# Reading a nanobody interface on an IPT/TIG domain

The surface that the nanobody covered was a set of strands and their neighbouring loops on an IPT/TIG domain-containing protein from a Planctomycetota bacterium. The strands offered threonines, valines and a tyrosine, while the loops supplied glycines, prolines, lysines and a phenylalanine.

Target sequence: MMARAGIGGISVEPNPAAEGGTVTVTGPPDSHVYVGHGGKTTRVKLGRDGKAKVAVPGKGGQEFTVTDGNFPKPKSVVVEIVATGRAPRIKLRGAI

Starting nanobody: QVQLVESGGGLVQAGGSLRLSCAASGFTITPIFTHWYRQAPGKEREWVAAIFSNGSLIHYADSVKGRFTISRDNAKNTVYLQMNSLKPEDTAVYYCNVEAYTRYTPEEDYWGQGTQVTVSS

Predicted complex (target, then binder):
Amino acid sequence: MMARAGIGGISVEPNPAAEGGTVTVTGPPDSHVYVGHGGKTTRVKLGRDGKAKVAVPGKGGQEFTVTDGNFPKPKSVVVEIVATGRAPRIKLRGAI
Amino acid sequence: QVQLVESGGGLVQAGGSLRLSCAASGFTITPIFTHWYRQAPGKEREWVAAIFSNGSLIHYADSVKGRFTISRDNAKNTVYLQMNSLKPEDTAVYYCNVEAYTRYTPEEDYWGQGTQVTVSS
């Protein structure tokens, strides 16, 4: 089945993602997305199939963001990174 | 929980400058974008500018390009809007808005209370 992101949407799998691994970003064919981690942002082109493989930036316990950068209402996905060889963990942020 | 507090508004003569601040407080959030919006009396709210969480991916409404600069100081959890060459039509309440992820609401908008900017001719 050919996956196509919904209207104005993008998706990233797997999420959570393994440190040192890759994720597949899916979105509009031939479009671009931006991968943000730390102080760096990388522009990534999606293929004709609407997909690109992206190396996981950073270490387990951190996260990164993929956004289409379509202002004023960008669509974004936050991807949590887990340590290699471990079951994915869900981190609770900002809750008390 | 996140609180957003705008400051730096005031009365200024046309051609003058103001710097607005949007300070975030509370527990850790994962901001994606911070936006500035404005609303003049009797008008609909207008988007002004946005900045990505790491300080990159900056975009402006056409009406403010070249006059306004959005920036971010992550050490202070604060986003700024430097407003130069102000015009009477910039008069509005300015709001900051943060798109963020939380465990309870994966996509959620947070809004400040607003700060008044009045530009006299």

Numbering runs sequentially along each chain and follows no antibody scheme. All structures and binding outcomes here came from computation, with no experimental measurement behind them.

At the start, the binder's F33, W47, A50 and H59 gathered around the target's F71. CDR2 lay against the strands near target Y34 and T41, while the binder's I32 and Y101 reached target V78. Each mutant was compared with the parent sequence, meaning the best design up to that point.

## 1. T30->I/L57->M

Predicted affinity was lower for T30->I/L57->M. The binder's T30, in CDR1, had made no lasting contact, while L57, in CDR2, had rested against the target's Y34. Methionine is hydrophobic like leucine but more flexible, so it may have fitted the ring less snugly. The mutant could not be placed reliably, leaving that idea untested.

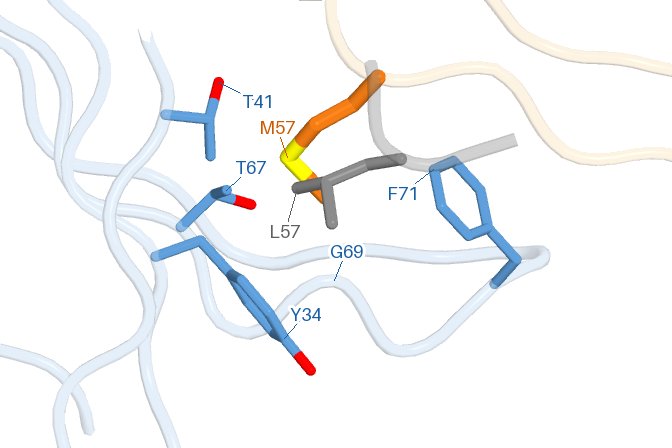
L57->M near target Y34 and T41, with the old side chain gray, the new one orange and target residues blue. Dashes in these pictures mark polar contacts in a single prediction; the text goes by what most predictions agree on, which may be fewer bonds.

## 2. F33->E/L57->Y

The pair F33->E/L57->Y was expected to reduce affinity sharply. In CDR1, the binder's F33 had lain against target T67, F71 and P74. Glutamate would bring a charge into that largely nonpolar patch, and tyrosine would add bulk beside target Y34. Either could explain why no dependable complex emerged.

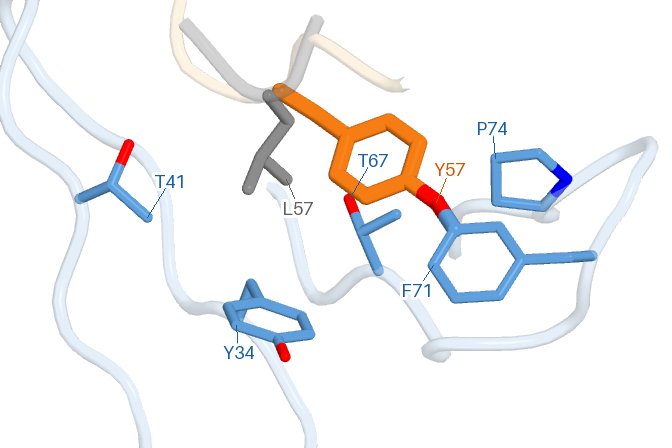
L57->Y shown with target Y34, T41 and F71.

## 3. L57->S/Y104->D

L57->S/Y104->D was far inferior by the score. Serine is too short and polar to reproduce leucine's contact with target Y34. The binder's Y104 had no regular partner on the target, though aspartate could have altered the shape or charge of CDR3. The new binding geometry was uncertain.

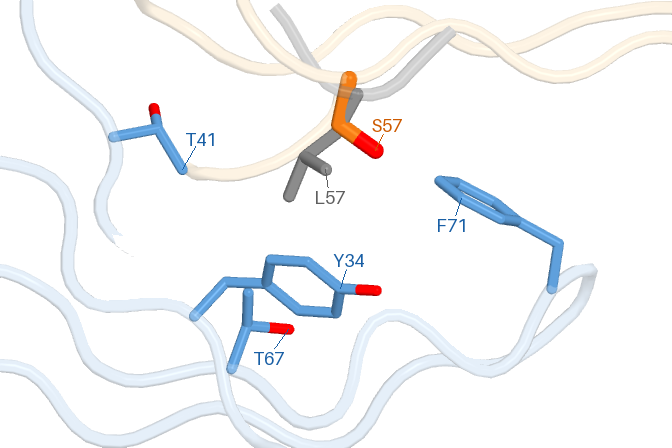
L57->S near target Y34 and T41, overlaid on the parent's pose.

## 4. S56->R/E99->P

S56->R/E99->P was predicted to be strongly deleterious, and its placement was unreliable. The binder's S56 had hydrogen-bonded to target T41, a short-range link that a long arginine might struggle to keep. E99, at the base of CDR3, had only grazed target P74, but proline there would restrict the backbone and remove its amide hydrogen.

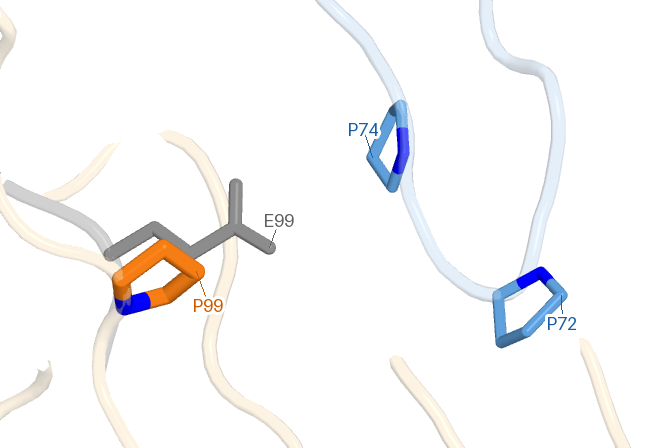
E99->P near target P72 and P74, overlaid on the parent's pose.

## 5. F33->W/L57->V

With F33->W/L57->V, predicted affinity was much lower. Both positions stayed hydrophobic, yet the model found no convincing way to dock the mutant. Tryptophan may have been too large for the space by target F71 and P74, or valine too short to reach Y34. Keeping a residue's chemical class does not guarantee keeping its fit.

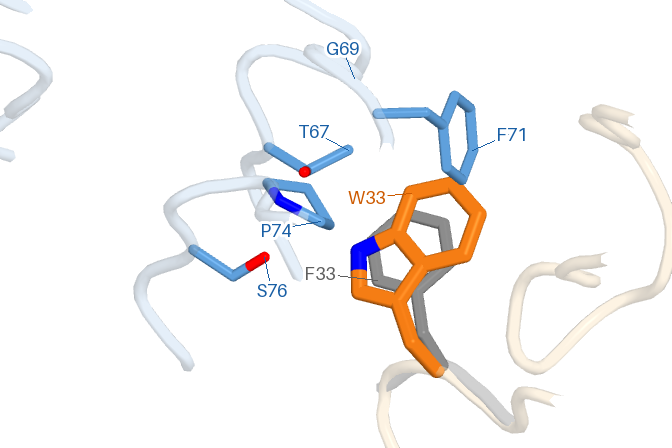
F33->W among target T67, F71 and P74, overlaid on the parent's pose.

## 6. I32->E/Y101->R

The mutant I32->E/Y101->R was much inferior by the score. The binder's I32 had touched target S76 and V78, and Y101 in CDR3 had also leaned on V78. Two charged side chains probably made poor cover for a valine, although no trustworthy structure was available to confirm it.

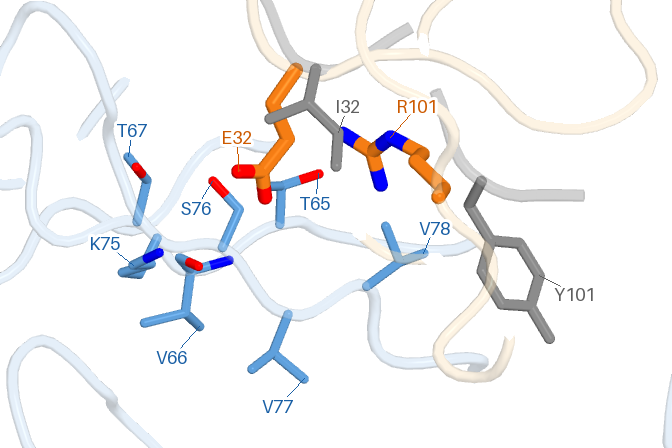
I32->E/Y101->R near target T65, S76 and V78, overlaid on the parent's pose.

## 7. A50->K/L57->F

A large loss of affinity was expected from A50->K/L57->F. The methyl group of the binder's A50 had sat against target F71, where a long, charged lysine might find little room. Phenylalanine at 57 would also present a broader shape to target Y34. How the mutant would sit remained unresolved.

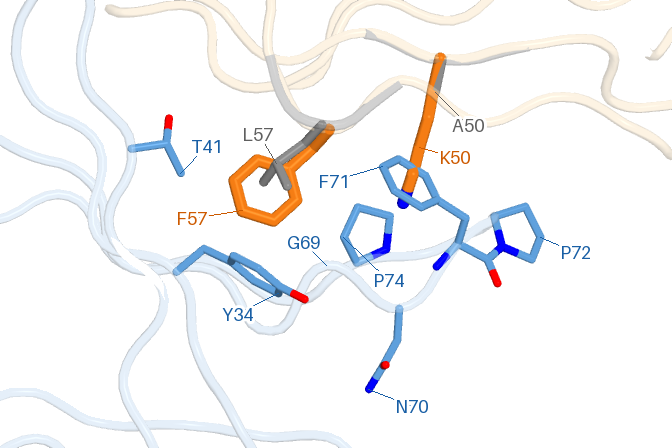
A50->K/L57->F near target Y34, F71 and P72, overlaid on the parent's pose.

## 8. T30->I/N54->D

T30->I/N54->D was predicted to be deleterious. Binder position 30 had lacked a stable contact, but N54 in CDR2 had nestled against target G39 and hydrogen-bonded to T41 and the K40 backbone. Aspartate keeps asparagine's shape while losing its hydrogen-bond donor, which may have mattered here. The modelled complex was too uncertain to tell.

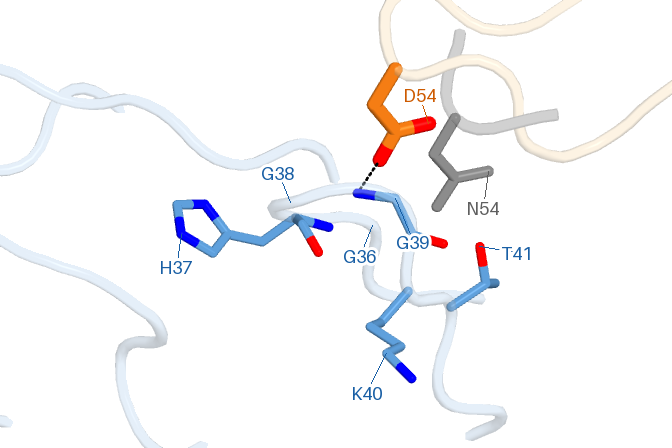
N54->D beside target G39, K40 and T41.

## 9. F33->V/E99->L

Predicted affinity was far lower after F33->V/E99->L, with no credible binding arrangement. Valine would cover much less of target T67, F71 and P74 than the binder's phenylalanine had. Leucine at 99 offered a nonpolar surface near P74, but any benefit was not enough to rescue the pair.

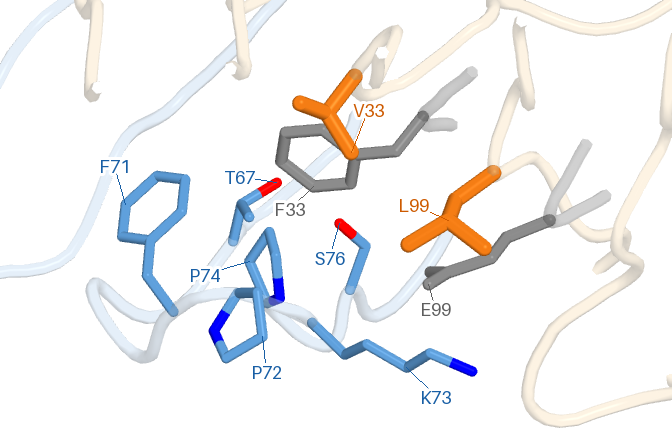
F33->V/E99->L near target T67, F71 and P74.

## 10. F33->I/N54->G

F33->I/N54->G was inferior by the score, and the binder shifted on the target. Its I33 kept contact with target F71 and P74 but lost T67. G54 merely brushed G39, K40 and T41, without the asparagine's hydrogen bonds. The binder's F52 gained contact with target Y34 and T41, which apparently did not repay those losses.

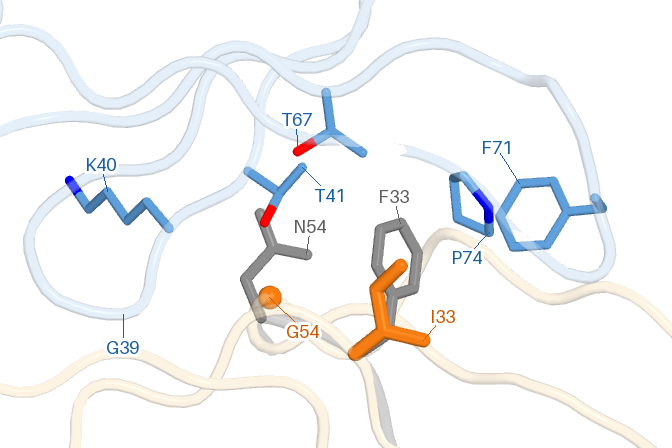
F33->I/N54->G near target G39, T41, F71 and P74, with the parent overlaid on the new pose.

## 11. L57->V/Y101->R

The combination L57->V/Y101->R was expected to reduce affinity greatly. It shortened the binder's side chain at target Y34 and replaced the ring at target V78 with a charged group. Each substitution had appeared in an earlier, poorly scoring mutant, but never alone, so blame could not be assigned. No reliable pose resulted.

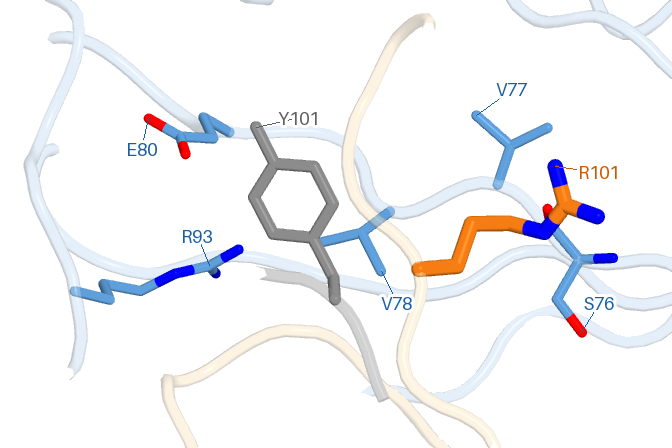
Y101->R near target S76, V78 and E80, overlaid on the parent's pose.

## 12. F33->P/F52->Y

F33->P/F52->Y was predicted to be highly deleterious. The binder's F52, in CDR2, had lain across target G36, T65 and T67, where glycine's lack of a side chain lets a ring come close. An added hydroxyl might crowd that spot, while proline at 33 removed the ring facing target F71 and constrained CDR1. The mutant's position was poorly defined.

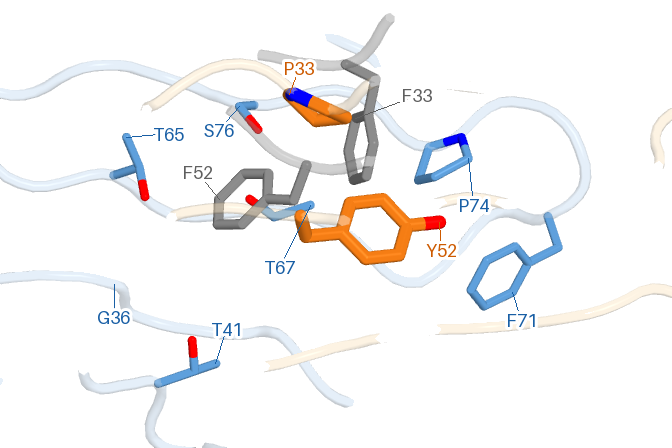
F33->P/F52->Y near target G36, T65, T67 and F71.

## 13. F33->I/F52->L

For F33->I/F52->L, predicted affinity was again much lower. Both binder rings flanking target T67 became smaller, branched side chains. I33 had still allowed a defined complex in mutant 10, where F52 was present and gained contacts. None emerged here, suggesting that the flat ring at 52 helped seat the binder.

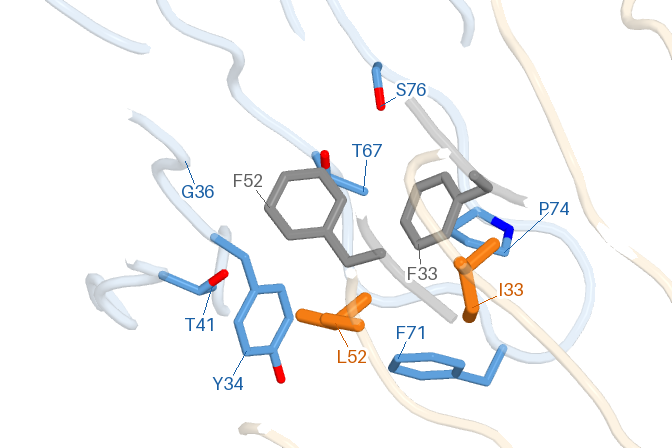
F33->I/F52->L near target G36, T67, F71 and P74.

## 14. E99->T/R103->L

E99->T/R103->L was inferior by the score. The binder's E99 had scarcely reached target P74, and R103 had no persistent contact. The old contacts therefore did not explain this result, and the mutant's docking was too doubtful to supply new ones.

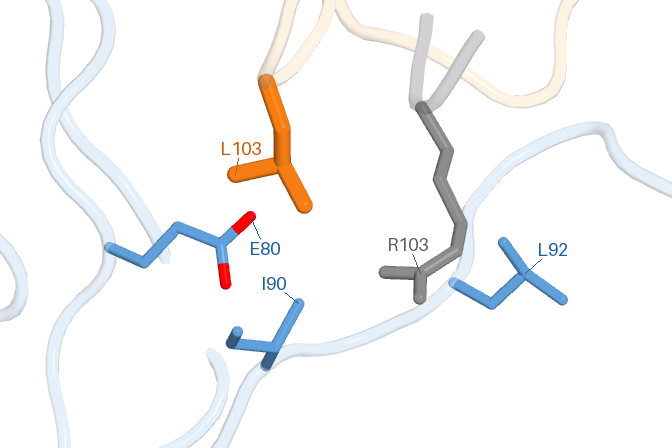
R103->L near target E80, I90 and L92, overlaid on the parent's pose.

## 15. F27->M/F33->Y

The substitutions F27->M/F33->Y were expected to reduce affinity substantially, and they left the binder without a well-supported placement. Tyrosine added only a hydroxyl to the ring facing target T67, F71 and P74, but burying a hydroxyl without a partner is costly. The binder's F27 had not engaged the target steadily, though it may have supported CDR1 from within.

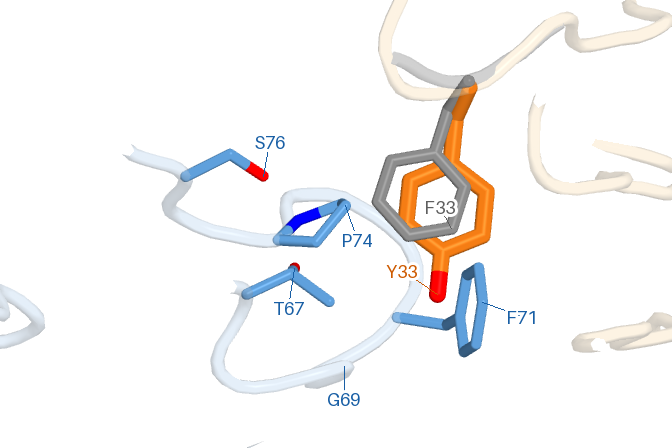
F33->Y among target T67, F71 and P74, overlaid on the parent's pose.

## 16. F33->Y/A50->F

F33->Y/A50->F was far inferior by the score. Both binder positions had contacted target F71, and both side chains grew. A ring at 50 could in principle stack against F71, but the absence of a convincing complex was more consistent with crowding.

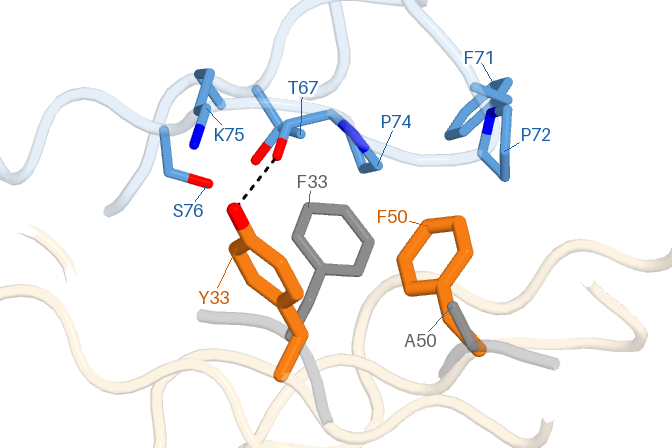
F33->Y/A50->F near target F71, P72 and P74.

## 17. E99->Q/T102->N

Predicted affinity was higher with E99->Q/T102->N. Where the binder's E99 had made only glancing contact with target P74, Q99 pressed against it and hydrogen-bonded to its backbone. Glutamine can donate a hydrogen bond to a carbonyl, which charged glutamate and the proline, leucine and threonine tried here are unable or poorly shaped to do.

Position 102 had no consistent target contact before or after, so Q99 was the likelier contributor, though it was not tested alone. The binder's N54 lost its bond to the target's K40 backbone. This mutant became the parent sequence.

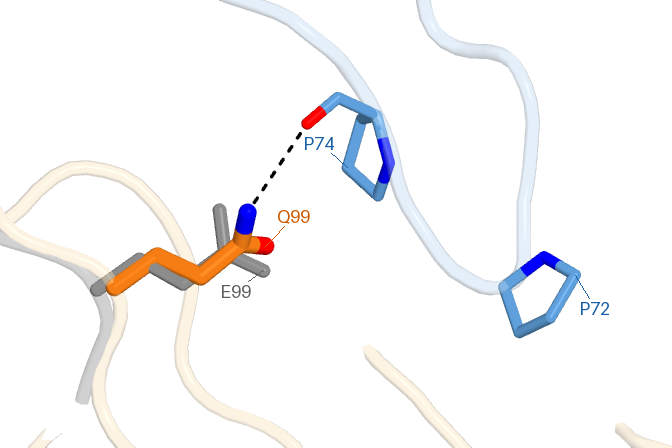
E99->Q beside target P72 and P74.

## 18. L57->Q/Y101->F

L57->Q/Y101->F was predicted to be strongly deleterious relative to the new parent sequence. The binder's L57 had rested on target Y34 and T41, whereas Q57 hydrogen-bonded to the G69 backbone. The ring at 101 moved from target V78 to S76.

The whole binder shifted, gaining contact between its F52 and target Y34 and a salt bridge from its R103 to target E63. However, its I32 lost target V78, F33 lost T67, and W47 lost P72. The new links seemingly could not offset the disrupted packing, and the parent sequence was kept.

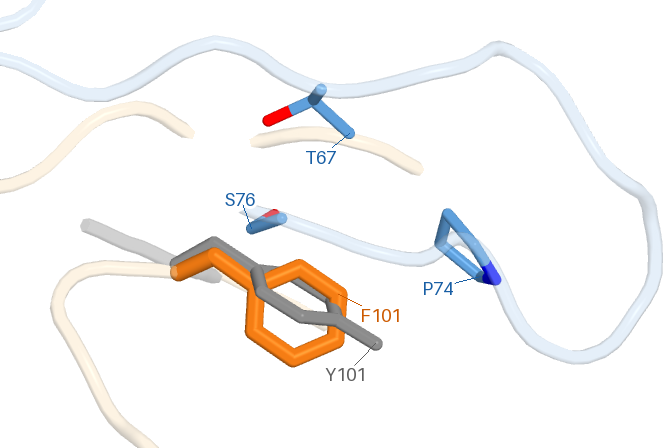
Y101->F near target T67, P74 and S76, with the parent overlaid on the new pose.

## 19. T30->I/S53->R

T30->I/S53->R was expected to enhance affinity greatly. In the parent sequence, the binder's T30 had hydrogen-bonded to target E63, while S53 in CDR2 had no steady partner. Now R53 formed a salt bridge with E63 and a hydrogen bond to target T65, and I30 lay against target V78.

Arginine thus took over the acidic partner while isoleucine found a nonpolar one. T30->I had also appeared in mutants 1 and 8, which scored below their parent, so any benefit from it probably depended on its companions. Both substitutions were carried forward.

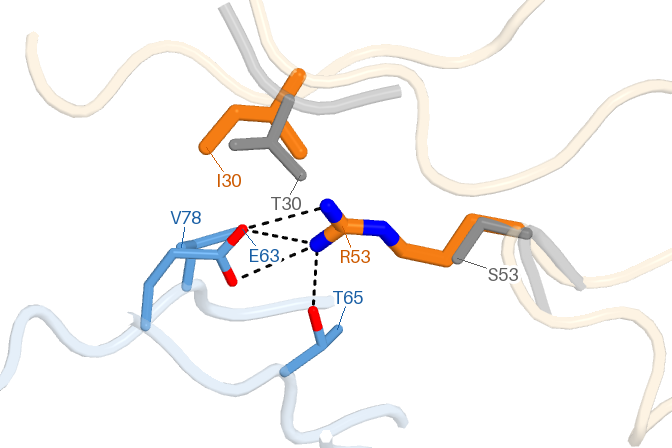
T30->I/S53->R with target E63, T65 and V78.

## What the predictions favored

The best design was mutant 19, carrying T30->I/S53->R/E99->Q/T102->N. It was far superior to the starting nanobody by the score, and its interface was modelled with confidence.

Final nanobody: QVQLVESGGGLVQAGGSLRLSCAASGFTIIPIFTHWYRQAPGKEREWVAAIFRNGSLIHYADSVKGRFTISRDNAKNTVYLQMNSLKPEDTAVYYCNVQAYNRYTPEEDYWGQGTQVTVSS

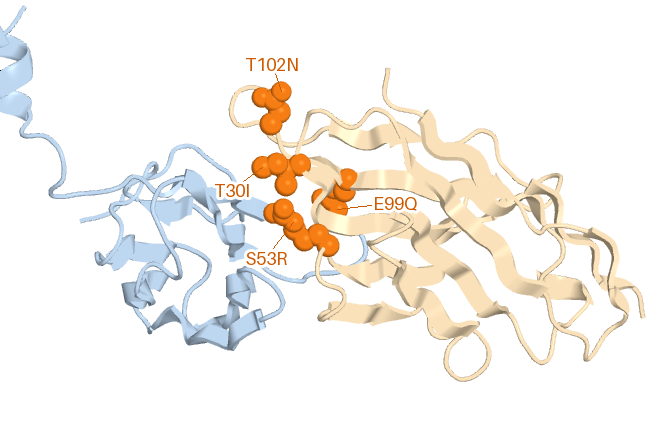
The final complex, with the target pale blue, the binder pale orange and side chains that differ from the start as orange spheres.

The predictions favored a closely fitted, mostly nonpolar core. Around the target's F71, P72 and P74, that meant binder F33, W47, H59 and a small A50. On the strands, it meant a flat F52 over target G36 and T65, L57 against Y34 and T41, I32 against T65, and I30 and Y101 covering V78.

Around that core, they favored polar groups with specific partners: binder R53 for target E63 and T65, Q99 for the P74 backbone, N54 for T41 and the G38 backbone, and S56 for T41. In the final model, CDR3 also formed salt bridges from R103, E107 and D109 to target E80, K75 and K73, respectively.

Every mutant that replaced F33 or L57 had lower predicted affinity, as did those changing A50, F52, N54, S56, I32 or Y101. Because substitutions came in pairs, these were warnings rather than verdicts on single residues. The predictions argued against resizing core side chains or putting charge into nonpolar contacts, and favored keeping that core while giving underused positions nearby a matching partner on the target.